Reshaping a minibinder for a MarR family regulator

The surface this binder covers is a mostly helical patch on a MarR family transcriptional regulator from the Bacteroidota/Chlorobiota group, where aromatic side chains lie among polar and charged ones. The binder, 88 residues long, meets it with its second and third helices. All structures and binding effects here are computed estimates that only experiments could confirm.

Target: MIDDTAKKFAELTCSLSRECSRKEEFFARCYNLTPAELRLLMLFGDKQFISIRELSSIMGLTPGRITHILTSLEEKKLVQRRQDSHDRRSFNVYLTGQSRPYINNINSGHVLVHKEIFDTLDEETQKNVMNVMESLIHAMQNWIVHESAREVSV

Starting binder: PSEEERTRIRRRETLRLIRRLKAAIRELLKSPKLTPDDKAVLRYVLRQLIGLERELIAAGNDKEIVEQIDFIAQQFAPVVEKFEKKVQ

Structure prediction before any mutation:
Amino acid sequence: MIDDTAKKFAELTCSLSRECSRKEEFFARCYNLTPAELRLLMLFGDKQFISIRELSSIMGLTPGRITHILTSLEEKKLVQRRQDSHDRRSFNVYLTGQSRPYINNINSGHVLVHKEIFDTLDEETQKNVMNVMESLIHAMQNWIVHESAREVSV
Amino acid sequence: PSEEERTRIRRRETLRLIRRLKAAIRELLKSPKLTPDDKAVLRYVLRQLIGLERELIAAGNDKEIVEQIDFIAQQFAPVVEKFEKKVQ
């Protein structure tokens, strides 16, 4: 019983991850973006700028890979790079003046897609799904932190 | 021309662009050369363009809103054009 539950949980989490990736790819196609470009743009939230170093850290990509993505986004007039006035070896990435409304449009479409999916769920599931998902995310984050702290073990 | 006239011209041109893209999508959706996934992308974009048109009409001659909608609509143009080339 325990083995069947754990196996099913592993299968479900993997399936959800695949479907989330497929949805991200679909959404990126709708906006003429790659998935990486979309993920980078969505990191801005309310921020005025993000450094290349910070982008590299958050996205888990090398600065070289970040630069390739930024070059493409600059060609699309969605971002611009500016050298940091206090550290000339650092670059900060800004949204262009036209990008904020465009990103807000992408965000609204993203929310709408999730609303459409959510609305297919029955009323009982709708009431519980947020708490269940929050619990799962928390459990996975804690597990990773715990495993990362398990060094000097042999 | 005055700032107000320039905005009125841009508003008219943006509206023409949105309507052209909507018409192009409706024709593309009839094509047997497009996959179901291609058509799903086009239906999503069509819904976005319908919403932009409604916002543009409601905005009247508000310069900032007209410019925002114009920029957004222009980002959808290459998506539609890619599918037009695929059908050719």
């Amino acid at each position: 019983m325990i083995d069947d539950t754990a196996k099913k949980f592993a299968e479900l989490t993997c399936s959800l991850s695949r479907e989330c990736s497929r949805k991200e790819e679909f959404f990126a196609r709708c906006y003429n973006l790659t998935p990486a470009e979309l993920r980078l743009l969505m990191l801005f939230g309310d921020k005025q700028f993000i450094s290349i170093r910070e982008l590299s850290s958050i996205m888990g990509l090398t600065p070289g890979r970040i630069t390739h993505i930024l070059t493409s986004l600059e060609e699309k007039k969605l971002v611009q790079r500016r050298q940091d006035s206090h550290d000339r070896r650092s670059f900060n990435v800004y949204l262009t003046g036209q990008s904020r409304p465009y990103i807000n449009n992408i965000n609204s479409g993203h929310v709408l897609v999730h609303k459409e999916i959510f609305d297919t769920l029955d009323e009982e599931t709708q009431k519980n799904v947020m708490n269940v998902m929050e619990s799962l995310i928390h459990a996975m984050q804690n597990w990773i932190v715990h495993e990362s702290a398990r060094e000097v073990s042999v | 021309p005055s700032e107000e006239e320039r905005t009125r011209i841009r508003r008219r041109e943006t509206l023409r662009l949105i309507r052209r893209l909507k018409a192009a999508i409706r024709e593309l959706l009839k094509s047997p050369k497009l996959t179901p996934d291609d058509k799903a992308v086009l239906r999503y974009v069509l819904r976005q363009l319908i919403g932009l048109e409604r916002e543009l009409i409601a905005a009247g001659n508000d310069k900032e809103i007209v410019e925002q909608i114009d920029f957004i609509a222009q980002q959808f143009a290459p998506v539609v054009e890619k599918f037009e080339k695929k059908v050719q």

At the outset, the binder's helix 2 lies against target F26, F27, R29, C30 and Y31, while helix 3 reaches target Y31, N32, L78, Q98, P101, Y102 and N105. Each step makes substitutions in the incumbent, the best design so far, and is judged against it.

Following V41G + R47P, predicted binding is greatly reduced. Binder V41 nestles against target F26, R29 and C30, whereas glycine only grazes F26 and C30, and the salt bridge from binder D38 to target R29 disappears. R47 hardly meets the target, but proline there may distort helix 2.

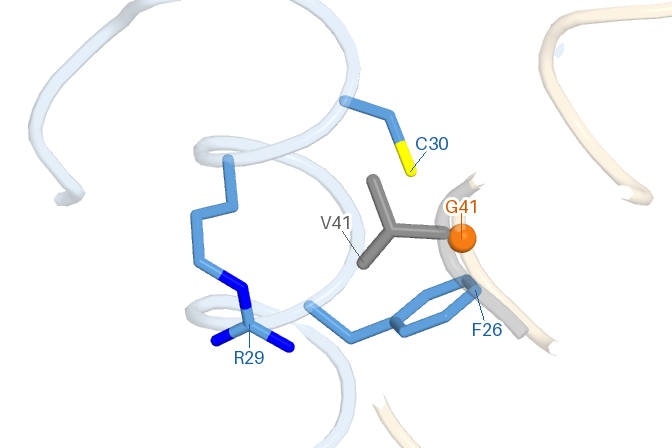
V41G beside target F26, R29 and C30, with the old side chain gray, the new one orange and target residues blue. In every panel, a dashed line is a polar contact in that particular model; some don't hold up in repeat predictions, and the text doesn't count them.

A40F + V79S is predicted to impair binding. Phenylalanine at binder position 40 touches target F26, as alanine already does. Serine at 79 trades valine's contact with target N32 for a hydrogen bond to the R29 backbone, perhaps a poor exchange where water competes for polar groups.

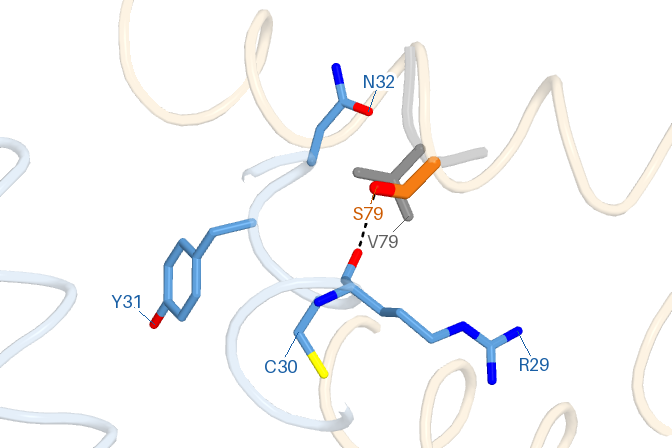
V79S with target R29, C30, Y31 and N32.

With F76Y + P78D, the binder likely ranks below the incumbent. Tyrosine keeps the contact with target Y31 and adds a hydrogen bond to N105, while position 78 still only brushes target N32. The contacts do not explain the decline.

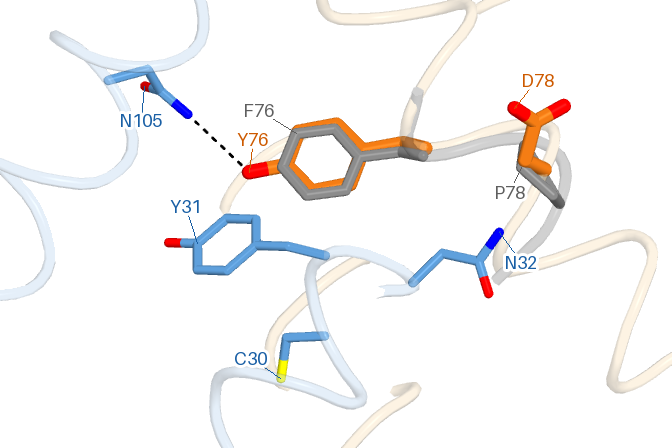
F76Y + P78D with target C30, Y31, N32 and N105.

Should Q48F + F71R + K82G be made, recognition of the target is expected to deteriorate sharply. Binder F71 rests on target L78, Q98 and Y102; arginine retains only Q98, and its charge plausibly suits the nonpolar neighbors poorly. F48 settles against target N105, and G82 gives up a faint touch on N32.

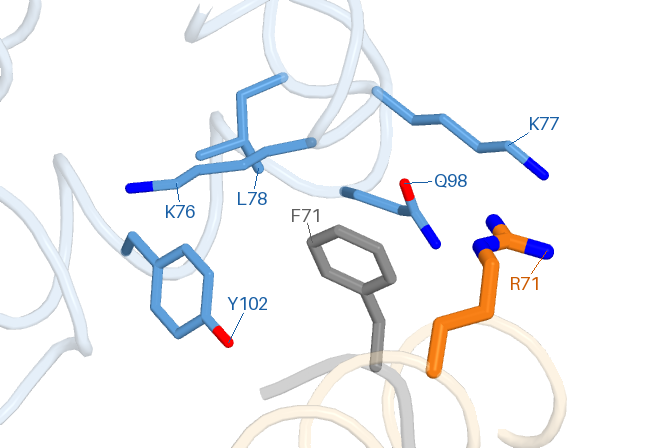
F71R with target K76, K77, L78, Q98 and Y102.

According to the prediction, D62N + Q68D + P78A makes the binder no better or worse at holding the target. Binder position 62 sits in a loop without lasting target contact, D68 leans on target P101 as glutamine does, and position 78 remains marginal.

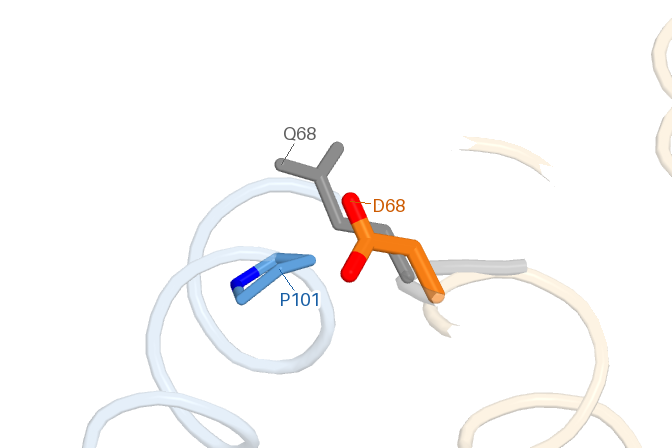
Q68D beside target P101.

Applied to the incumbent, L52E + F71I is roughly binding-neutral in the model. Isoleucine keeps target Q98 and reaches P101 but leaves L78 and Y102, and binder I72 also loses Y102. A new hydrogen bond from binder E52 to target N105 may compensate.

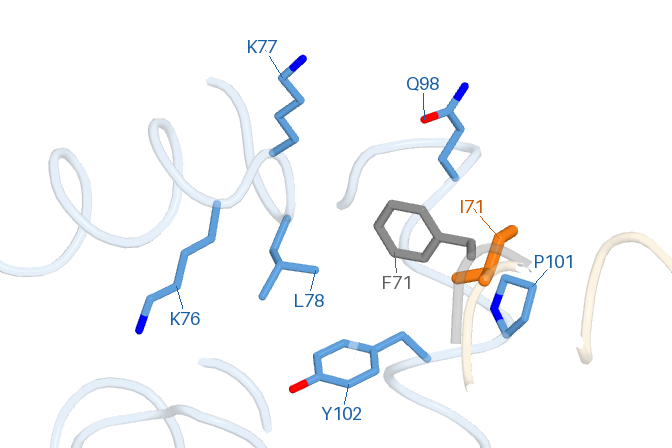
F71I with target K76, K77, L78, Q98, P101 and Y102.

Following Q48L + K82R, computed binding is essentially unaltered. Leucine makes firmer contact with target Y31 and arginine hydrogen-bonds to target N32, but binder I72 lets go of target N105. Gains and losses may cancel.

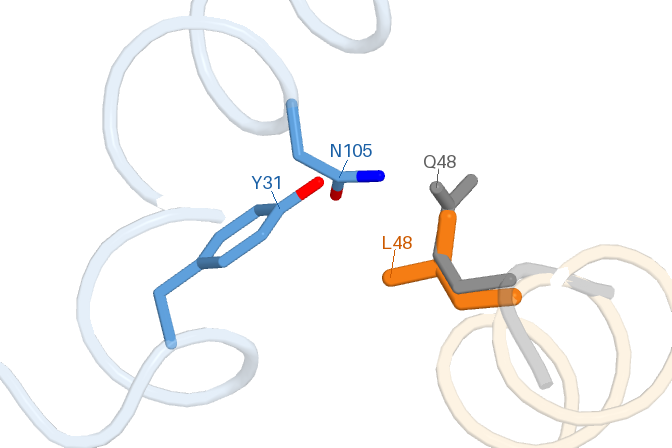
Q48L with target Y31 and N105.

Y44Q + L52F + F83P is expected to impair binding severely. Binder Y44 lies against target F27, C30 and Y31 and hydrogen-bonds to Y31, suggesting an anchor. In the variant the binder shifts, Q44 meets target L112 and V113 instead, and the D38 salt bridge breaks. F52 contacts target N105, while proline at 83 may also disturb helix 3.

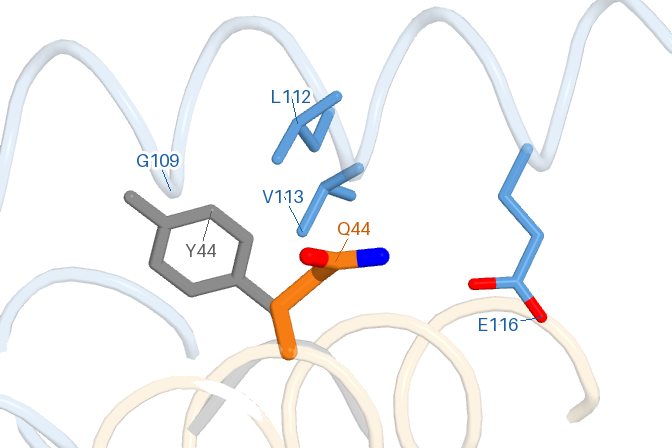
Y44Q, with the old binder laid onto the new pose, near target G109, L112, V113 and E116.

With F71G + K82R, the binder likely falls below the incumbent. Glycine abandons target L78, Q98 and Y102, while R82 again hydrogen-bonds to target N32. Since K82R also appears in a neutral step, the missing side chain at 71 is the likelier cause.

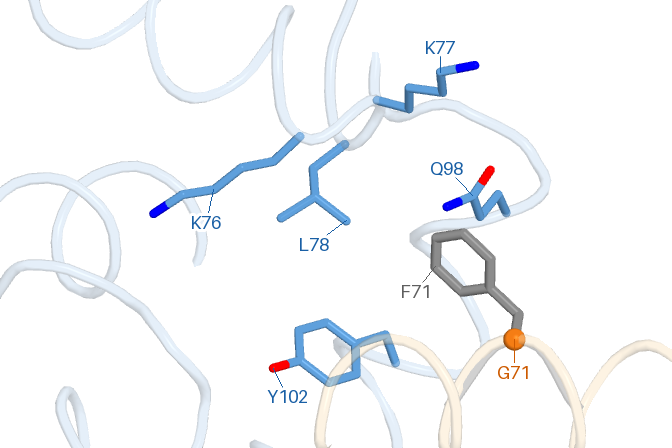
F71G with target K76, K77, L78, Q98 and Y102.

Should R11H + D37E + Q75M be made, recognition is predicted to improve. The longer E37 forms a salt bridge with target R29, which aspartate scarcely reaches. Flexible, nonpolar M75 keeps target Y102 and adds L78, while position 11 stays out of contact. Either new interaction could contribute, and all three substitutions enter the incumbent.

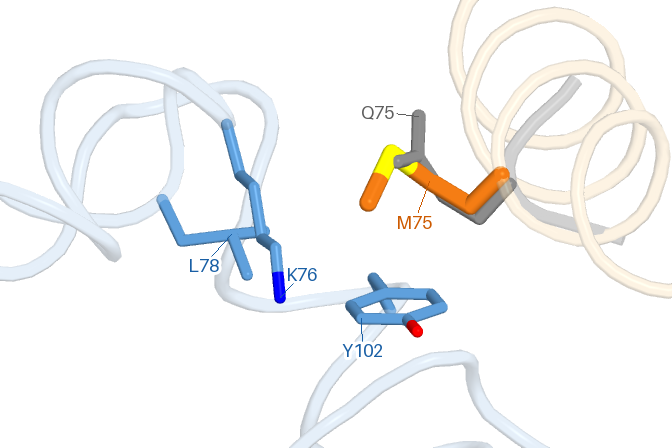
Q75M with target K76, L78 and Y102.

According to the prediction, Y44I + F76M makes the binder much worse at holding the target. Isoleucine touches target F26 and C30 but loses F27 and Y31, hydrogen bond included. M76 stays on target Y31, and binder Q48 gains a hydrogen bond to it, apparently no replacement for the lost rings.

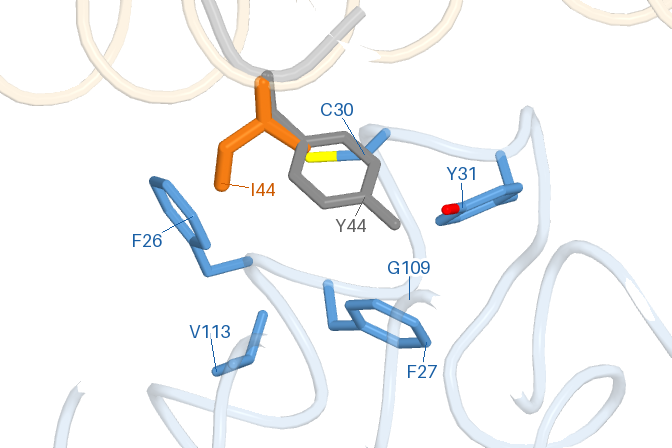
Y44I with target F26, F27, C30, Y31, G109 and V113.

Applied to the incumbent, E37P + D38E + Q48M is predicted to disfavor binding. Both salt bridges to target R29 vanish, although E38 keeps its charge, so placement seems to matter too. M48 merely skims target Y31, N105 and L112.

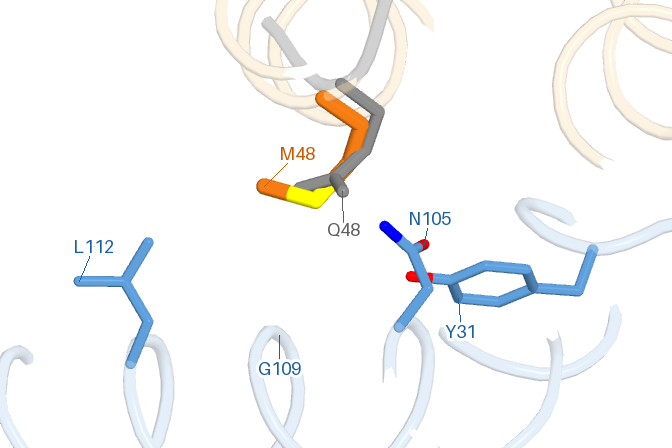
Q48M with target Y31, N105, G109 and L112.

Following D38K + V45I, modelled binding is reduced. Lysine replaces the salt bridge with a like charge near target R29, presumably a repulsive pairing. Isoleucine, though larger than valine, makes less contact with target C30.

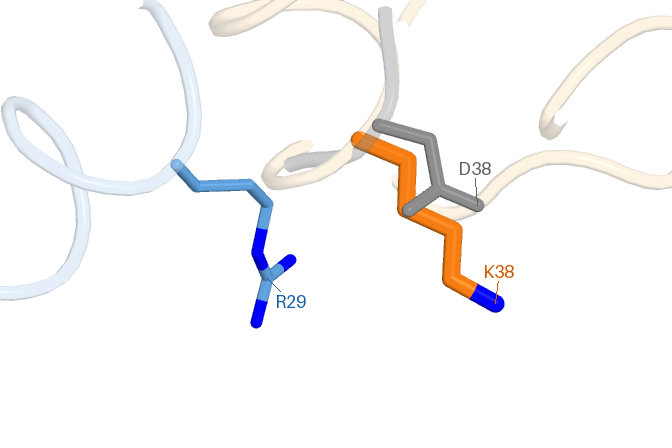
D38K beside target R29.

Q48N + Q68D is predicted to improve binding. Where glutamine only brushes target Y31 and N105, the shorter asparagine hydrogen-bonds to both. D68 stays on target P101, which binder I72 now contacts too. Q68D featured in a neutral step, which points to N48 without isolating it. Both are carried forward.

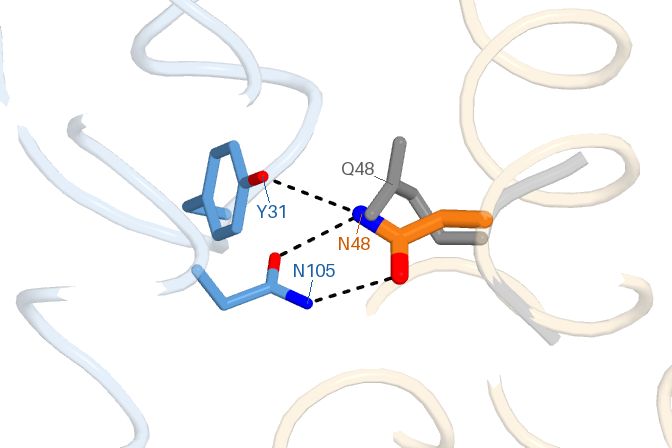
Q48N with target Y31 and N105.

With N48Y + I72F, the binder likely ranks far below the incumbent. Y48 presses against target Y31 and N105 but hydrogen-bonds only to N105, and F72 meets target P101, Y102 and N105 just as isoleucine does. A salt bridge that the incumbent makes from binder R47 to target E116 is lost. The added rings may crowd the interface.

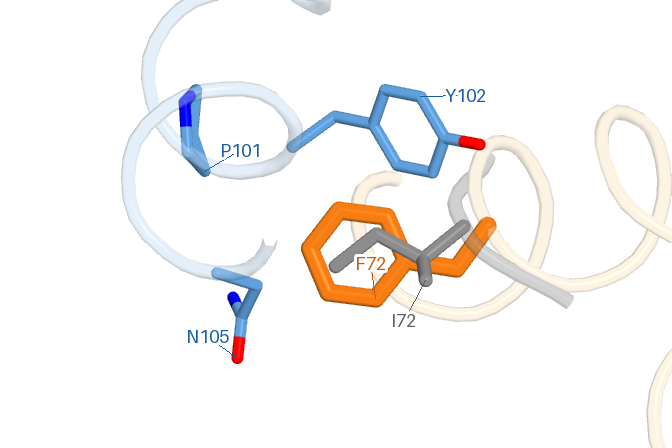
I72F with target P101, Y102 and N105.

Should I72S + F83L be made, recognition is expected to improve. Serine touches only target Y102, yet binder F71 gains target K77 and S99, and binder F76 gains Y102. Perhaps the smaller residue lets helix 3 settle closer, outweighing the lost R47 salt bridge and the lost hydrogen bond from N48 to target Y31. Position 83 still just skirts target R29. Both substitutions are kept.

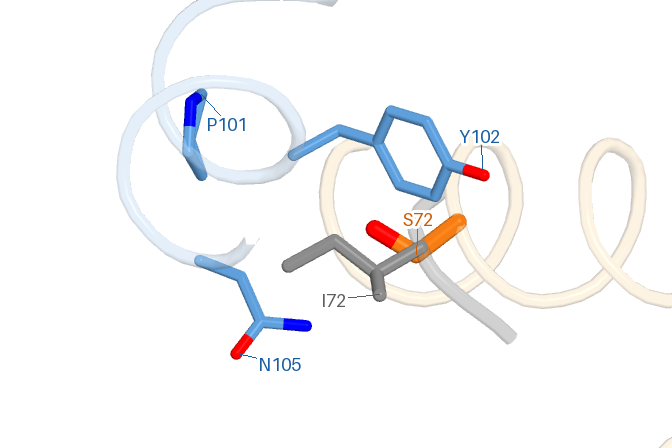
I72S with target P101, Y102 and N105.

The best design overall therefore carries R11H + D37E + Q48N + Q68D + I72S + Q75M + F83L. It is predicted to bind far better than the start, with a confidently modelled interface.

Final binder: PSEEERTRIRHRETLRLIRRLKAAIRELLKSPKLTPEDKAVLRYVLRNLIGLERELIAAGNDKEIVEDIDFSAQMFAPVVEKLEKKVQ

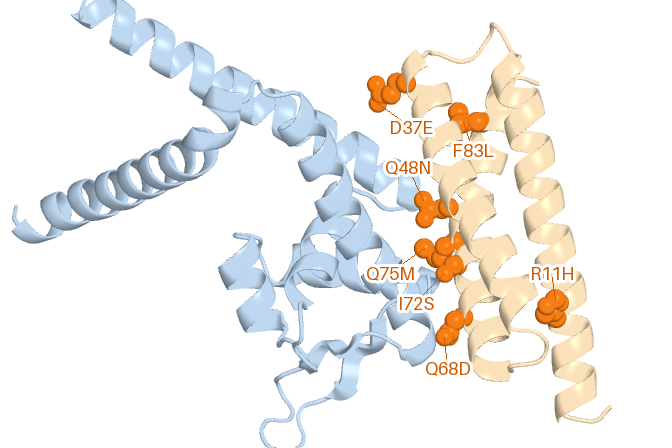
The final complex, with the target pale blue, the binder pale orange and side chains that differ from the start as orange spheres.

On the binder's helix 2, the predictions favor tyrosine at 44 against target F27, C30 and Y31, flanked by compact nonpolar A40, V41 and V45 around target F26 and C30. Aspartate at 38 suits target R29, whereas the salt bridge from E37 is not a steady feature of the final interface. Position 48 fares best with asparagine, hydrogen-bonded to target N105.

On helix 3, they favor nonpolar F71, M75 and F76 around target Y102, with a small residue at 72 and valine at 79 beside target N32. Because substitutions came in groups, these preferences are inferences. The predictions argue against replacing Y44, glycine at 41 or 71, positive charge at 38 or 71, aromatic bulk at 48 or 72, and new prolines in the binding helices.